Mutating a nanobody against the enamine deaminase RidA

The target is the enamine deaminase RidA from Pseudomonadota. The site is a patch of loops that mixes hydrophobic, polar and charged side chains.

Target sequence: MRNIMIKRVLIPDILQPVSHYCHAVEANGIIWVSGLVGMNFDGTIPESTKDQFDIAMRDLNTCIEAAGGSSKDVVKVRVFLTNIDDRAIINPKRIEYFGDHKPASTLLEISALVDPRMKVEIEAEAVITK

Starting nanobody: QVQLVESGGGLVQAGGSLRLSCAASGSISTILNSGWYRQAPGKQRELVATIIDDGDINYADSVKGRFTISRDNAKNTVYLQMNSLKPEDTAVYYCRHIVEDNGRLPIYWGQGTQVTVSS

All structures and binding changes here are computed predictions, not laboratory measurements. Numbering is sequential along each chain and follows no antibody scheme. Mutations are always in the nanobody, and each mutant is made from and compared with the parent sequence, the best design so far.

1. Q: In CDR3, I98 rests against target Q16 and V18, while P106 has no stable contact. What do I98Q and P106D do?

A: They are predicted to strengthen binding, and both enter the parent sequence. Q98 hydrogen-bonds to the target's Q16 backbone, and D106 grazes its R117. Binder D54 and R96 gain bonds to the backbones of target H20 and F41, respectively. The added hydrogen bonds may explain the gain, though neither mutation can be credited alone.

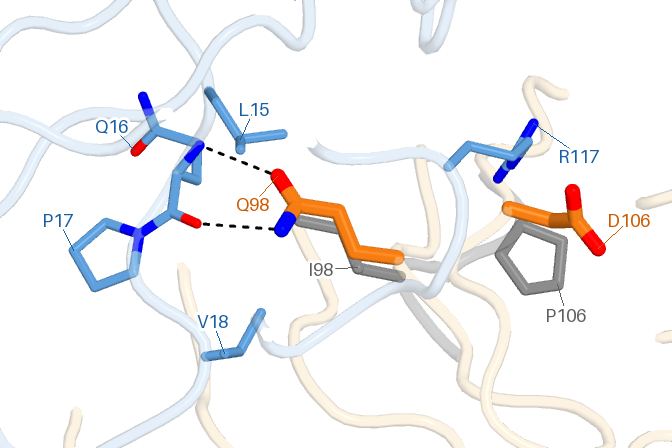
I98Q and P106D near target Q16, V18 and R117, with old side chains gray, new ones orange and target residues blue. Here and below, any dashes link polar atoms that lie close in one sampled model; the text follows the consensus of the predictions, so the two can differ.

2. Q: CDR3's L105 lies against target M39, and its backbone hydrogen-bonds to target D115 and R117. How does L105I fare?

A: Predicted affinity is about the same, so the parent sequence stays. Isoleucine keeps these contacts, probably because it matches leucine in size and hydrophobicity.

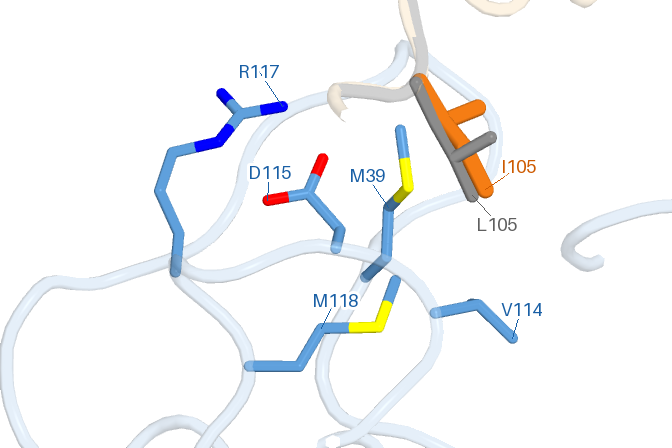
L105I beside target M39, D115 and R117.

3. Q: CDR1's N33 hydrogen-bonds to the target's P17 backbone, and CDR2's D56 to its H20. What follows from N33Q with D56S?

A: Predicted binding hardly changes, and neither is kept. S56 retains the H20 bond, while Q33 trades its bond for packing against target Q16 and V18. Binder Y37 gains a hydrogen bond and D54 loses one, so gains and losses may cancel.

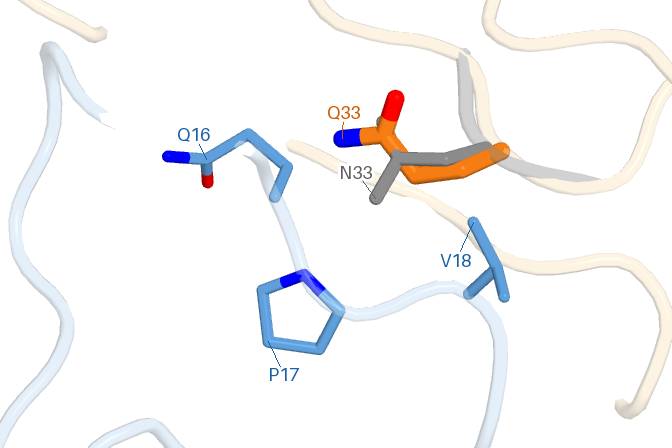
N33Q beside target Q16, P17 and V18.

4. Q: L105F puts an aromatic ring where leucine meets target M39. Does it matter?

A: Predicted affinity holds level, and leucine stays. F105 keeps the existing contacts and also reaches target V114, suggesting room for a larger hydrophobic group but little reward for it.

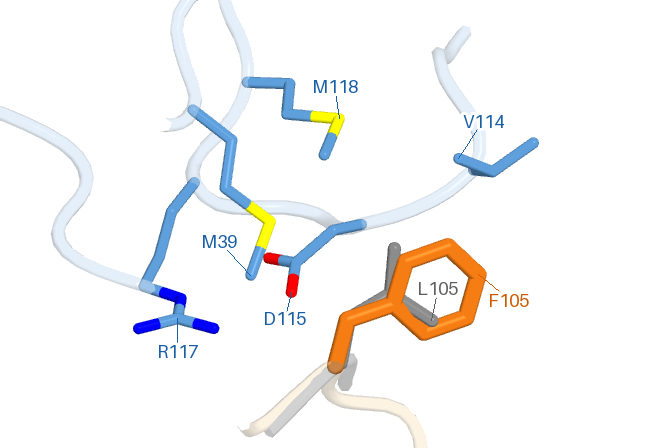
L105F among target M39, V114, D115 and R117.

5. Q: In CDR3, R96 touches target F41 and Q98 touches target Q16, each hydrogen-bonding to its partner's backbone. What about R96F with Q98W?

A: The pair is predicted to weaken binding and is dropped. F96 has no stable contact, while W98 spreads over target L15, V18, M39 and G43. The new packing apparently cannot repay the lost hydrogen bonds.

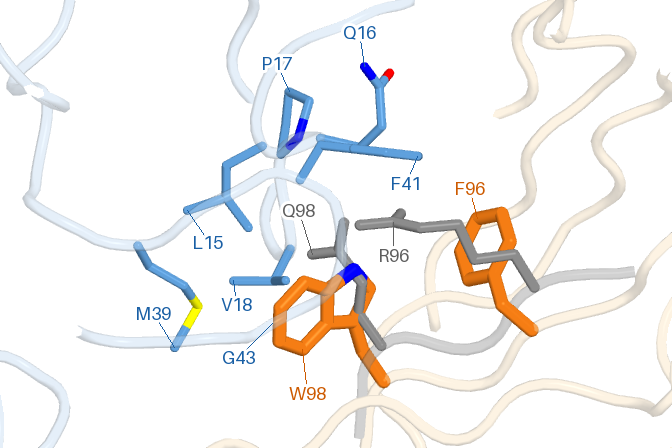
R96F and Q98W near target L15, Q16, V18, M39 and F41.

6. Q: L105E replaces the leucine against target M39 with an acid. What is the effect?

A: Predicted affinity falls, so the parent sequence stands. E105 keeps leucine's contacts, but binder Q98 loses its hold on target Q16. A carboxylate is probably costly to strip of water beside methionine, and target D115 may repel it.

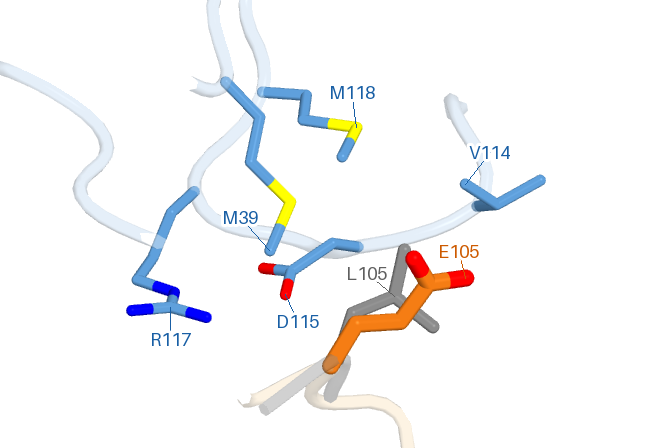
L105E beside target M39, D115 and R117.

7. Q: CDR3's G103 skims target V114, D115 and P116, and L105 meets target M39. How do G103Q and L105V fare together?

A: They are predicted to weaken binding greatly and are discarded. The contacts are essentially unchanged and do not explain this. Valine may be too short, or the loop may need glycine's flexibility.

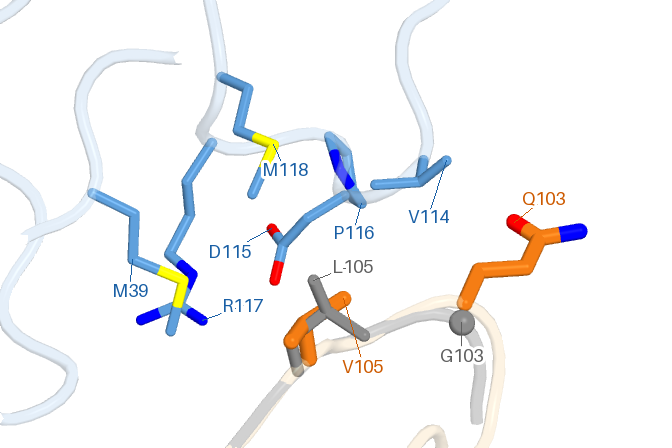
G103Q and L105V near target M39, V114, D115 and P116.

8. Q: CDR1's L32 leans on target V18. What does L32F do?

A: Predicted affinity falls, and leucine is retained. F32 still touches V18, but binder I52 loses target P17 and V18, and binder D54 bonds to target H20 without reaching its backbone any longer. The ring may nudge CDR2 out of position.

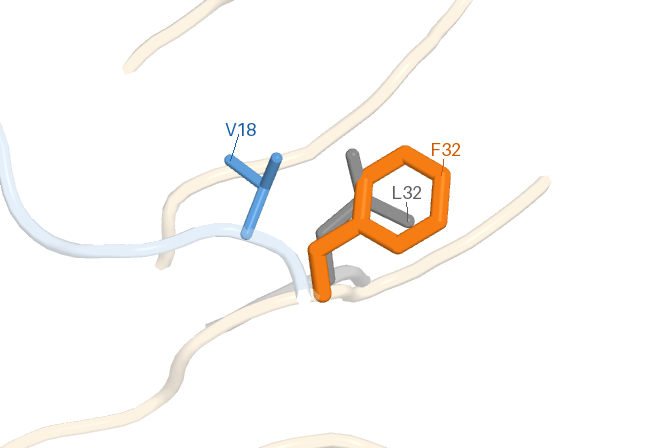
L32F beside target V18.

9. Q: In CDR2, D54 bonds to the target's H20 backbone and N58 touches its L10. What comes of D54T with N58G?

A: Binding is predicted to stay much the same, and the parent sequence is unchanged. T54 lies against target S19 and H20, G58 loses contact, and binder Y37 gains a bond to the target's P12 backbone. The two original contacts seem replaceable.

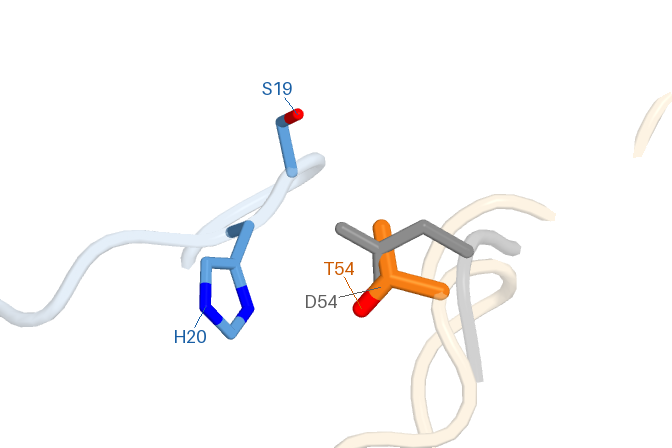
D54T beside target S19 and H20.

10. Q: CDR3's E100 makes no lasting contact with the target. What happens with E100M?

A: Predicted affinity rises, and M100 joins the parent sequence. It only brushes target V114, so contacts explain little. Removing a negative charge near a hydrophobic residue may help.

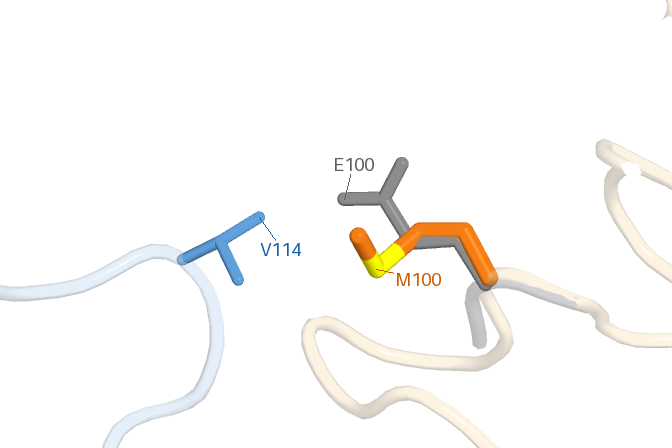
E100M near target V114.

11. Q: Binder L32 touches target V18, while CDR3's R104 lies against target D115 and the like-charged R117. What do L32S and R104K do?

A: This mutant is predicted to weaken binding and is set aside. S32 still meets V18, and K104 keeps only D115. Serine may cover valine poorly, or the lost R117 packing may matter; the pair leaves this open.

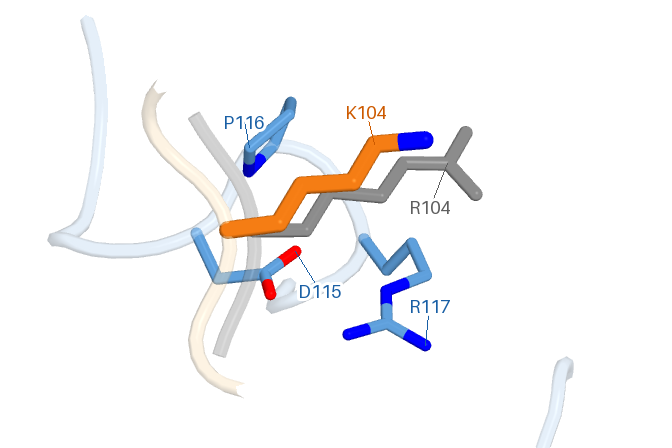
R104K beside target D115, P116 and R117.

12. Q: R104Y removes the positive charge next to target D115 and R117. How does binding respond?

A: Predicted affinity scarcely moves, so arginine stays. Y104 sits against target P116 and R117. Relief from repulsion may be offset by losing contact with the acidic D115.

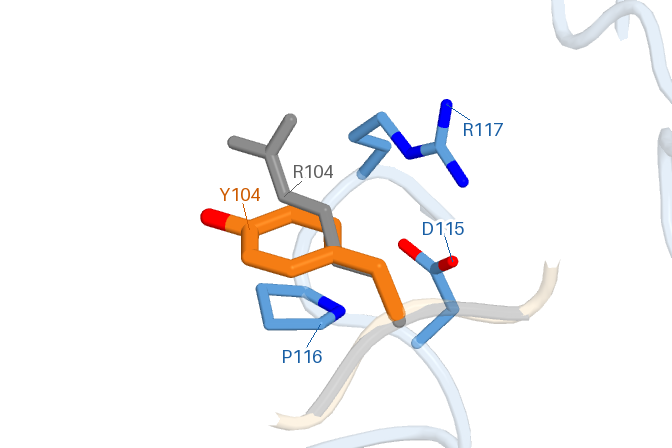
R104Y beside target D115, P116 and R117.

13. Q: L105N swaps the leucine at target M39 for a neutral amide. What is the result?

A: Predicted affinity falls sharply, and the mutation is dropped. N105 keeps the local contacts, but binder Q98 loses target Q16, as with L105E. Since isoleucine and phenylalanine are tolerated, the likely problem is polarity, with or without charge.

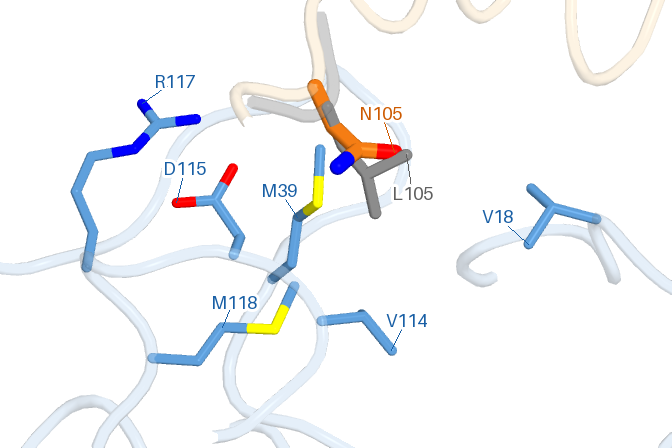
L105N among target V18, M39, D115 and R117.

14. Q: CDR2's D53 grazes target V18, and CDR3's I107 covers target M39, D42 and G43. What about D53V with I107R?

A: Together they are predicted to weaken binding greatly, and neither is kept. V53 remains peripheral, while R107 bonds to the D42 backbone but leaves M39 and G43. Arginine may suit this surface poorly despite the nearby acid, though D53V could also contribute.

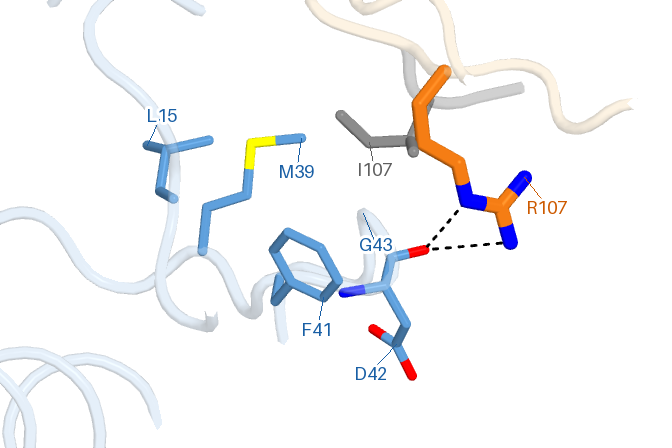
I107R near target M39, D42 and G43.

15. Q: L32F and L105V alter the leucines touching target V18 and M39, respectively. How do they combine?

A: Predicted affinity falls steeply, leaving the parent sequence in place. F32 loses stable contact, while V105 keeps leucine's partners. L32F alone costs less in an earlier parent sequence, and both L105V mutants suffer large losses, hinting that valine is too small.

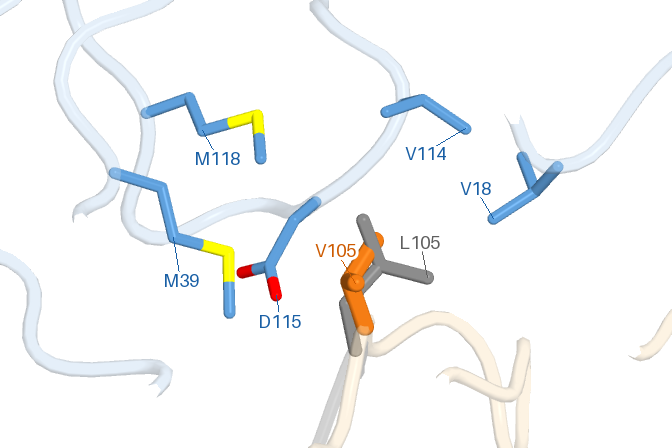
L105V among target V18, M39, V114 and D115.

16. Q: In CDR3, V99 has no stable contact, and I107 rests on target M39, D42 and G43. What do V99I and I107V bring?

A: They are predicted to strengthen binding, and both enter the parent sequence. I99 still lacks a steady partner, and V107 keeps D42 and G43. Binder L105 now reaches target V18, and binder D106 forms a salt bridge with target R117. The pair may let the loop settle more favorably.

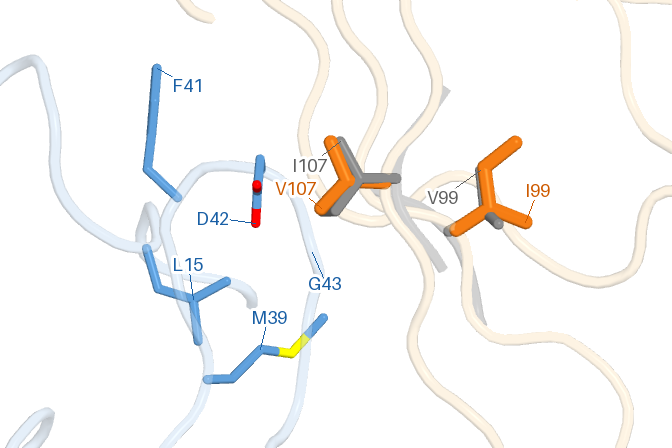
V99I and I107V with target M39, D42 and G43.

17. Q: Binder R96 lies against target F41 and bonds to its backbone. What does R96S do?

A: Predicted affinity falls a long way, so arginine stays. S96 has no stable contact, and binder Q98 shifts its packing from target Q16 to V18. Serine is presumably too short to replace arginine's packing and hydrogen bond.

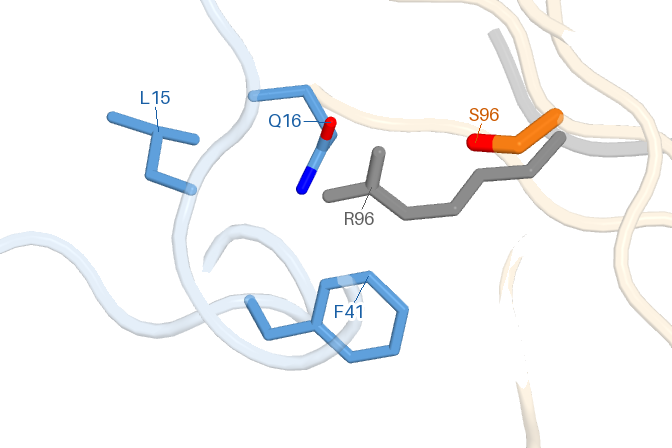
R96S with target L15, Q16 and F41.

The best design is mutant 16, which carries I98Q, V99I, E100M, P106D and I107V. It is predicted to bind far more strongly than the starting nanobody, with a confidently modelled interface.

Final sequence: QVQLVESGGGLVQAGGSLRLSCAASGSISTILNSGWYRQAPGKQRELVATIIDDGDINYADSVKGRFTISRDNAKNTVYLQMNSLKPEDTAVYYCRHQIMDNGRLDVYWGQGTQVTVSS

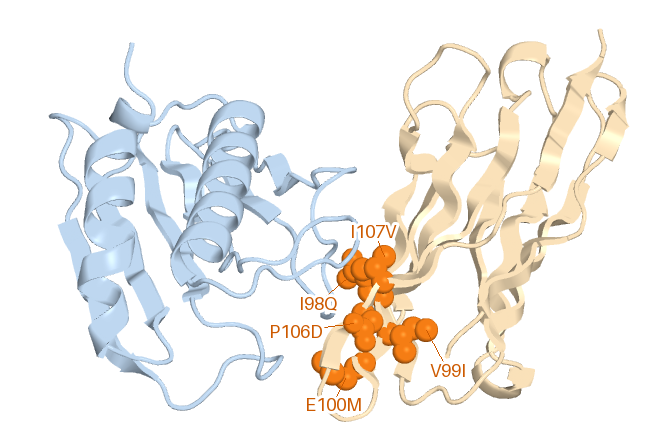
The final complex, with the target pale blue, the binder pale orange and side chains that differ from the start as orange spheres.

The predictions favor a CDR3 that combines hydrogen bonds to the target's loop backbones with hydrophobic packing. That means a long donor, arginine, at 96 for target F41, glutamine at 98 for target Q16, and a hydrophobic side chain at least as large as leucine at 105 for target M39. Methionine is preferred to glutamate at 100. Aspartate at 106 facing target R117, isoleucine at 99 and a compact valine at 107 over target D42 and G43 also fit, although these, like Q98, arrive in paired mutations. Outside CDR3, leucine at 32 suits target V18, and framework Y37 and W109 pack against target F41.

Binder positions 33, 54, 56, 58 and 104 tolerate some change without predicted gain. The predictions disfavor polar residues at 105, phenylalanine at 32 and loss of arginine at 96, and, less certainly, valine at 105 and arginine at 107.